# Fitting a minibinder to XisI

A phenylalanine on a helix of the XisI protein from Armatimonas sp. stands out at this target site, lying against both the first and fourth helices of an 81-residue starting binder. Nothing here rests on binding experiments: all structures and outcomes are computed.

Target sequence: MDSVKEIIKQILSEYVEFFGIQPNMEIEAIFDDEKGHYELLQHGWIGNRRVHGVFLHLDVKGEKIWIQHDGTSDGIATDLMEAGISPKQIILAFRSPSEREGGIFAVA

Starting binder: MKRLRRLAEDLLEVVKDMYPEEDIRVLKEAQDELIEKIEDGGYSKDEAIEVAEEIIEELEEEGEENVAKIMERNLEFIERN

That residue is target Phe18. Binder helix 1 runs past it and target Phe19, with charged side chains facing an acidic patch at target Asp74, Asp79 and Glu82. The following binder loop meets the target around Gln22. Below, residues belong to the binder unless labelled as the target's, and each trial modifies the current lead, initially the starting design.

## Trial 1: Arg6His and Leu11Ile

The predicted effect of Arg6His with Leu11Ile on affinity is strongly detrimental, and no reliable pose emerges. In the lead, Arg6 forms salt bridges with target Asp79 and Glu82, while Leu11 rests on target Phe18 and Phe19. Histidine, shorter and mostly neutral, probably cannot keep those bridges, though isoleucine's different branching may also contribute.

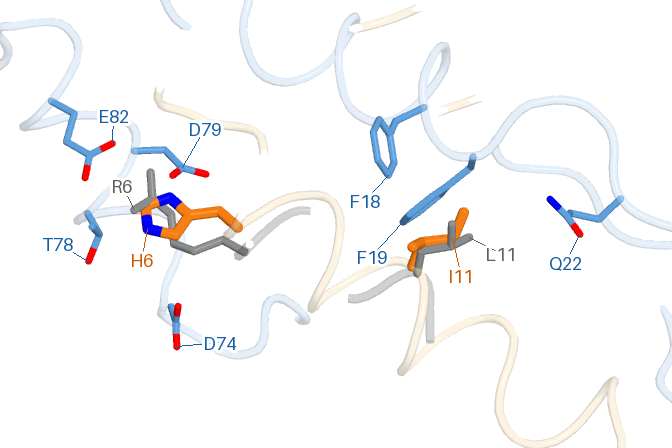
Arg6His and Leu11Ile near target Phe18, Phe19, Asp79 and Glu82, with old side chains gray, new ones orange and target residues blue. Only one of the repeated predictions is pictured each time, with dashes for its possible hydrogen bonds; the text goes by what most predictions agree on, which may be fewer bonds.

## Trial 2: Asp10Arg, Val26Thr, Arg73Lys and Phe77Ile

Modelling places these replacements far below the current lead, without a dependable pose. Asp10 normally hydrogen-bonds to target Tyr15 and Ser73, and a long, positive arginine seems ill suited to that role. However, Arg73 and Phe77 both touch target Phe18, so the blame may be shared. Val26 has no lasting target contact.

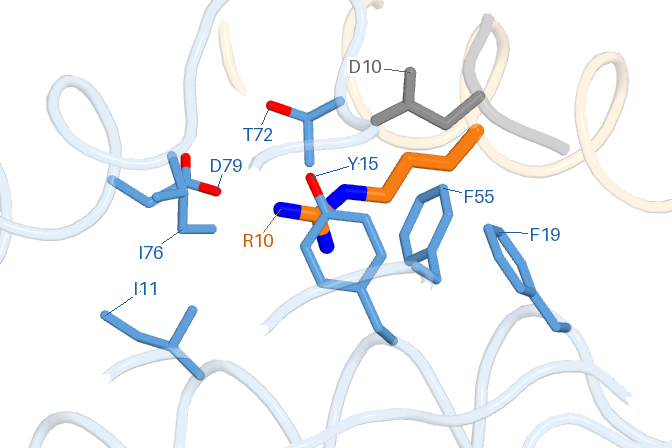
Asp10Arg, laid onto the earlier design's pose, near target Tyr15, Phe19 and Thr72.

## Trial 3: Leu4Tyr, Asp10Met, Leu11Ala and Asn74Asp

In this variant, predicted recognition of the target is much poorer, and its placement is uncertain. Methionine cannot reproduce Asp10's hydrogen bonds, and alanine removes most of the side chain covering target Phe18 and Phe19. Leu4 and Asn74 also border target Phe18, so no single cause stands out.

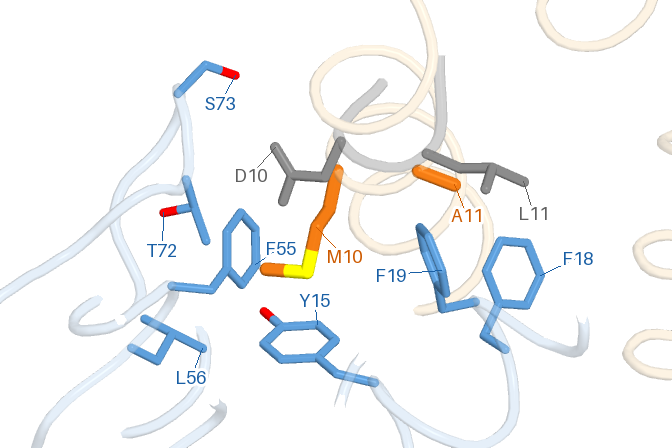
Asp10Met and Leu11Ala beside target Tyr15, Phe18, Phe19 and Ser73.

## Trial 4: Glu9Lys and Val14Phe

The expected effect of Glu9Lys with Val14Phe on affinity is beneficial, and the variant becomes the current lead. Both sit on helix 1. Glu9 holds a negative charge close to target Asp74, and lysine turns that repulsion into a salt bridge. Phe14 keeps valine's contacts with target Phe19 and Ile27 and extends to target Gln22, Met25 and Gln42.

Better charge pairing and fuller packing could each explain the gain. Together they seem to outweigh the contacts Met18 loses with target Pro23 and Ile46, and Asp10 with target Phe55.

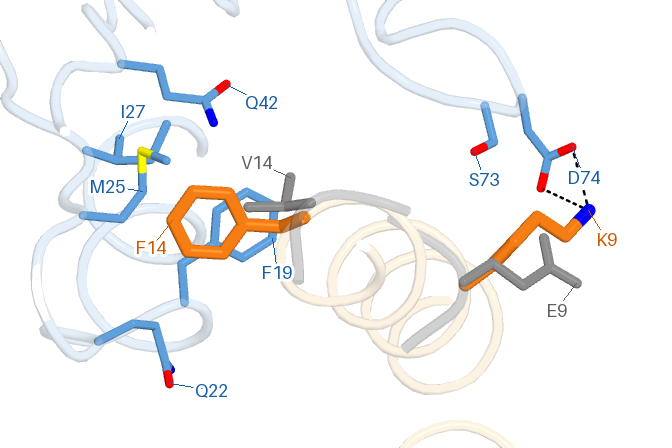
Val14Phe and Glu9Lys with target Phe19, Met25, Ile27 and Asp74.

## Trial 5: Met18Leu, Lys69Tyr, Arg73Ala and Phe77Trp

The prediction puts this combination above the current lead, and all four replacements carry forward. In the loop, Leu18 preserves methionine's packing against target Gln22 and Met25. On helix 4, Ala73 and Trp77 still touch target Phe18. The clearest novelty is Tyr69, which hydrogen-bonds to the backbone of target Ile21 where lysine had no stable partner. That bond may help, but its contribution is not isolated.

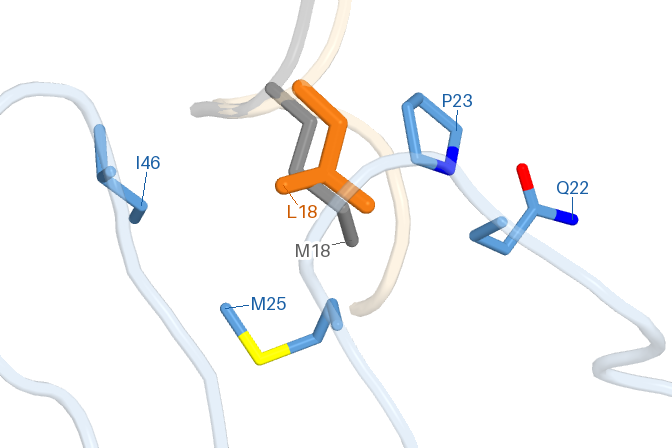
Met18Leu beside target Gln22, Pro23, Met25 and Ile46.

## Trial 6: Leu11Phe and Phe14Val

With Leu11Phe and Phe14Val, modelled recognition is much poorer and the binder shifts position. Phe11 adds a contact with target Gln22, but Val14 reaches only target Phe19 and Phe55, abandoning target Met25, Ile27 and Gln42. Lys9 also loses its salt bridge. A ring at position 11 apparently cannot stand in for the one at 14.

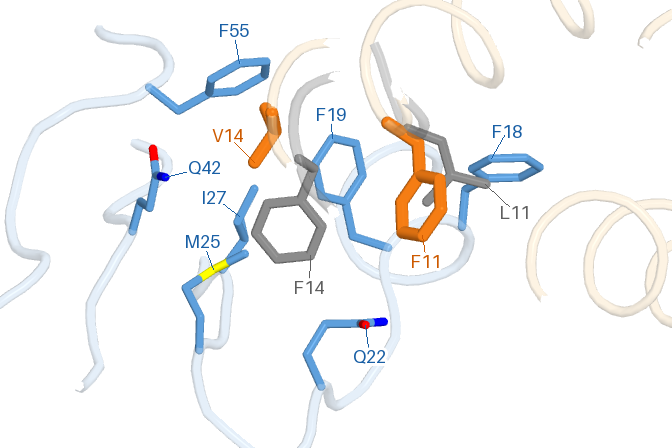
Phe14Val and Leu11Phe among target Phe18, Phe19, Met25 and Ile27.

## Trial 7: Arg3Gln, Leu4Glu, Leu7Arg and Tyr19Ala

The computed effect on affinity is severely detrimental, leaving no trustworthy pose. Glutamine lacks the charge behind Arg3's salt bridges to target Glu14 and Asp79. Leu4 and Leu7 both cover target Phe18, where charged replacements are probably costly to bury. Alanine also cannot make Tyr19's hydrogen bond to target Gln22.

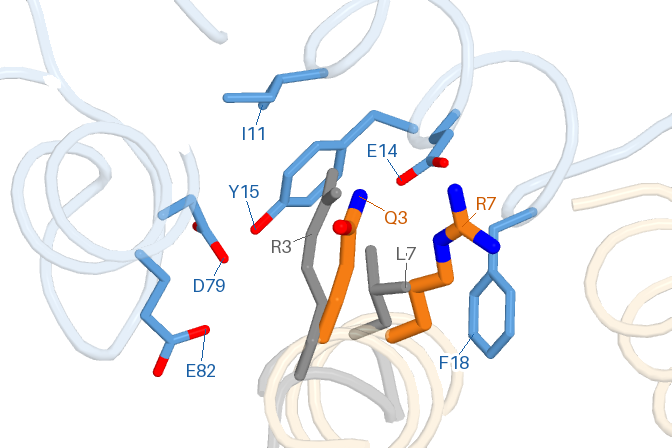
Arg3Gln and Leu7Arg, laid onto the earlier design's pose, near target Glu14, Tyr15, Phe18 and Asp79.

## Trial 8: Val15Leu and Asp17His

Modelling ranks Val15Leu with Asp17His below the current lead. Leu15 meets target Gln22 just as valine does, while His17, in the loop, only grazes target Ile46, which aspartate packs against. Tyr19 loses contact with target Pro23, and Tyr69 loses its hydrogen bond. The added bulk may be disturbing this edge of the interface.

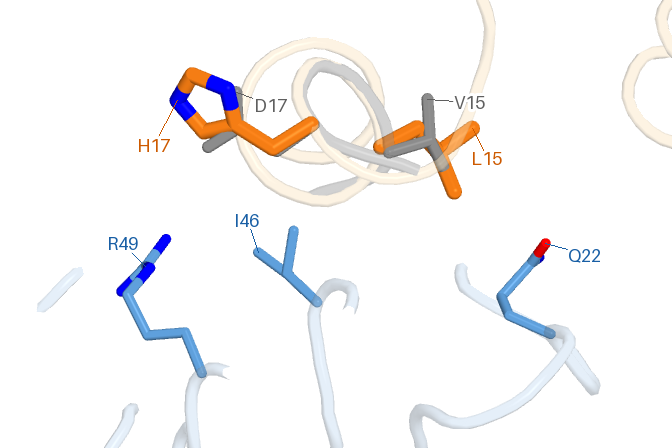
Asp17His and Val15Leu near target Gln22, Ile46 and Arg49.

## Trial 9: Asp10His, Leu11Phe, Phe14Met and Tyr19Ser

This variant is predicted to recognize the target far less well, and no convincing pose is found. It alters Asp10's hydrogen-bonding group, the packing of Leu11 and Phe14 around target Phe19, and Tyr19's reach toward target Gln22. Every variant replacing Asp10 has so far fared badly, though always with other changes present.

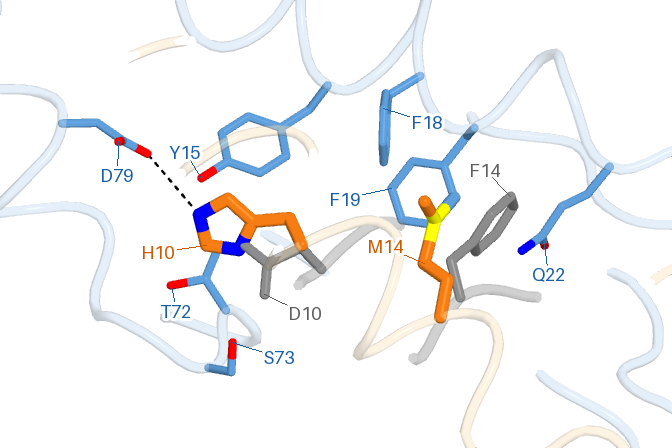
Asp10His and Phe14Met near target Tyr15, Phe19, Gln22 and Ser73.

## Trial 10: Phe14Tyr and Asp17Gly

The predicted effect of Phe14Tyr with Asp17Gly on affinity is strongly detrimental. Tyr14 retains target Phe19, Ile27 and Gln42 but loses target Gln22 and Met25, perhaps because its hydroxyl fits poorly in these largely nonpolar surroundings. Gly17 gives up packing on target Ile46 and just brushes target Arg49. Nearby, Val15 and Tyr19 lose their interactions with target Gln22.

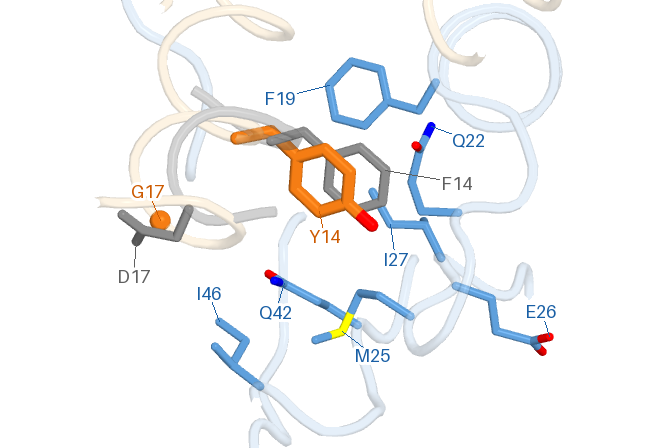
Phe14Tyr and Asp17Gly with target Phe19, Gln22, Met25, Ile27 and Ile46.

## Trial 11: Leu4Ala, Arg6Gly, Glu13Gly and Asp17Tyr

Computation places this set well below the current lead and yields no reliable pose. Arg6's salt bridges cannot survive, alanine offers target Phe18 less surface, and two glycines probably loosen helix 1. Glu13 has little direct contact to lose, only skimming target Ser73. Whether tyrosine suits the space beside target Ile46 remains unclear.

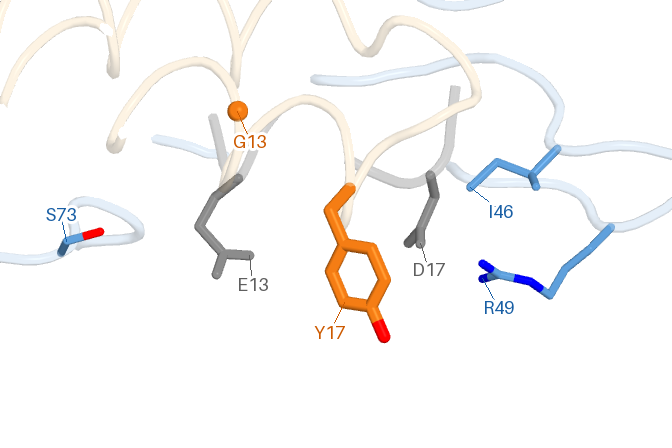
Asp17Tyr and Glu13Gly, laid onto the earlier design's pose, near target Ile46, Arg49 and Ser73.

## Trial 12: Asp17Gly and Ile35Phe

With Asp17Gly and Ile35Phe, predicted recognition is much better, and this becomes the current lead. The contacts do little to explain it. Gly17 hardly reaches target Ile46, and position 35, on helix 2, stays clear of the target. Leu7 gains contact with target Glu14, while Asn74 eases away from target Phe18.

Glycine might relax the loop, or phenylalanine might improve the binder's own packing. Since Gly17 also appears in trial 10, Tyr14 now looks the likelier cause of that loss.

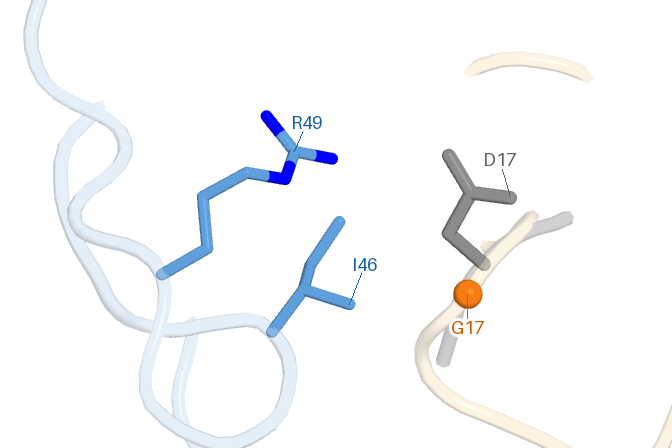
Asp17Gly near target Ile46 and Arg49.

## Trial 13: Asp32Glu and Glu62Asn

No appreciable effect on affinity is expected from Asp32Glu with Glu62Asn, and the lead stays unchanged. These positions, on helices 2 and 3, have no lasting target contact before or after, which probably explains why such mild polar replacements are tolerated.

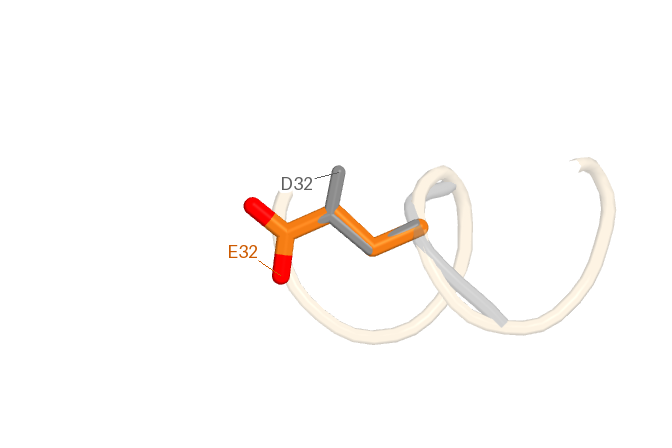
Asp32Glu, with no target residue close enough to be drawn.

## Trial 14: Leu11Ile, Phe14Leu, Leu18Asn and Asn74Asp

The model puts this combination far below the current lead. Leu14 touches target Phe19 and Phe55, and its backbone hydrogen-bonds to target Gln42, but it misses target Gln22, Met25 and Ile27. Polar Asn18 trades leucine's packing on target Met25 for glancing contacts. Ile11 adds target Tyr15, and Asp74 settles against target Phe18, yet these additions apparently cannot offset the lost nonpolar packing.

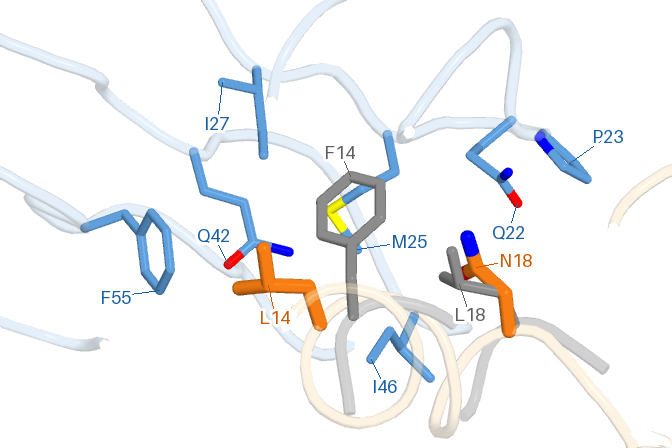
Phe14Leu and Leu18Asn among target Gln22, Met25, Ile27 and Phe55.

## Trial 15: Leu4Phe, Gly17Met, Ile70Val and Ala73Leu

In this variant, computed recognition is much poorer. Phe4 still meets target Phe18, and Met17 packs against target Ile46. However, Leu73 contacts target Gly20 instead of target Phe18, Val70 loses isoleucine's faint touch on target Gln22, and Phe14 loses target Gln42. The larger side chains may be nudging the binder out of its fit.

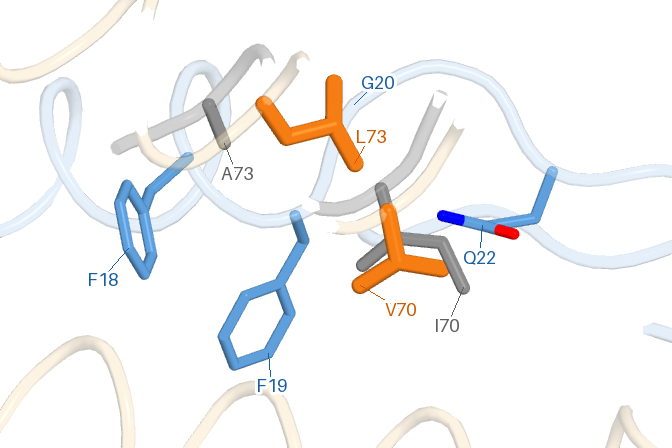
Ala73Leu and Ile70Val near target Phe18, Gly20 and Gln22.

## Trial 16: Glu62Asn and Asn74Val

The modelled effect of Glu62Asn with Asn74Val on affinity is detrimental. Asn62 remains away from the target and seems harmless in trial 13, so suspicion falls on Val74. It packs against target Phe18, which asparagine only brushes, so contacts alone do not explain the loss. Valine's branched shape may sit poorly in helix 4.

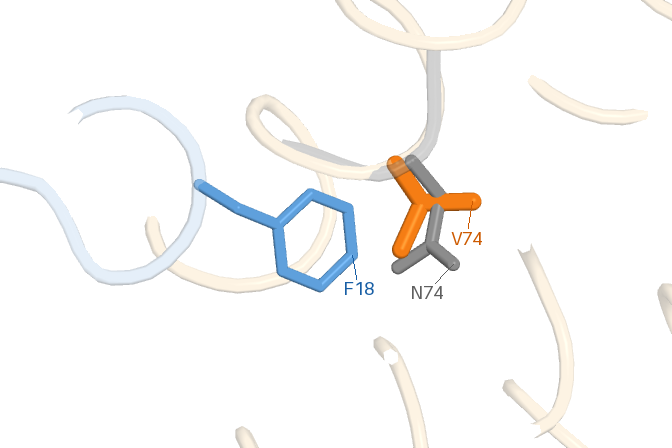
Asn74Val beside target Phe18.

## The resulting design

The best design overall comes from trial 12, with a confidently modelled interface and a predicted standing far above the start. It carries Glu9Lys, Val14Phe, Asp17Gly, Met18Leu, Ile35Phe, Lys69Tyr, Arg73Ala and Phe77Trp.

Final binder: MKRLRRLAKDLLEFVKGLYPEEDIRVLKEAQDELFEKIEDGGYSKDEAIEVAEEIIEELEEEGEENVAYIMEANLEWIERN

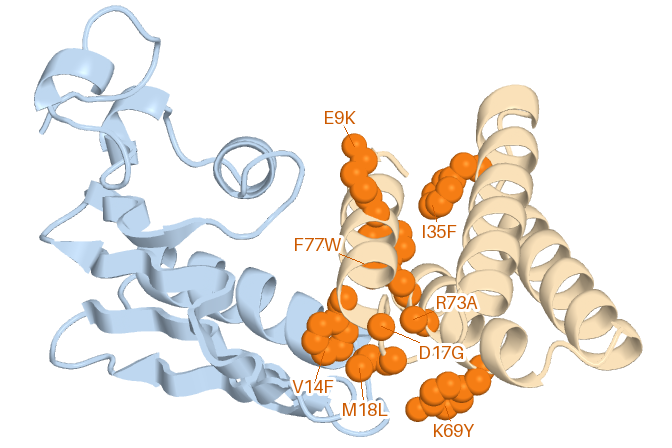
The final complex, with the target pale blue, the binder pale orange and side chains that differ from the start as orange spheres.

## What this target wants from a binder

The predictions favor nonpolar cover for target Phe18 and Phe19, supplied by leucines at 4, 7 and 11 together with Ala73 and Trp77. At position 14 they favor phenylalanine, spanning target Phe19, Met25 and Ile27, with Leu18 packing alongside.

Around this core, they favor positive side chains at 3, 6 and 9 facing the target's acidic residues, and Asp10 hydrogen-bonding to target Tyr15 and Ser73. Tyrosines at 19 and 69 bond to the target's loop. At the edge, Trp77 hydrogen-bonds to target Glu14 and Arg80 pairs with target Glu17. Gly17 is favored in company with Phe35.

Because replacements always come in groups, the warnings are inferences. The predictions argue against losing the arginines or Asp10, charging the leucine positions, shrinking or hydroxylating Phe14, and adding bulk at 15, 17 or 73. Nor do they reward every extra contact with target Phe18, as valine at position 74 suggests.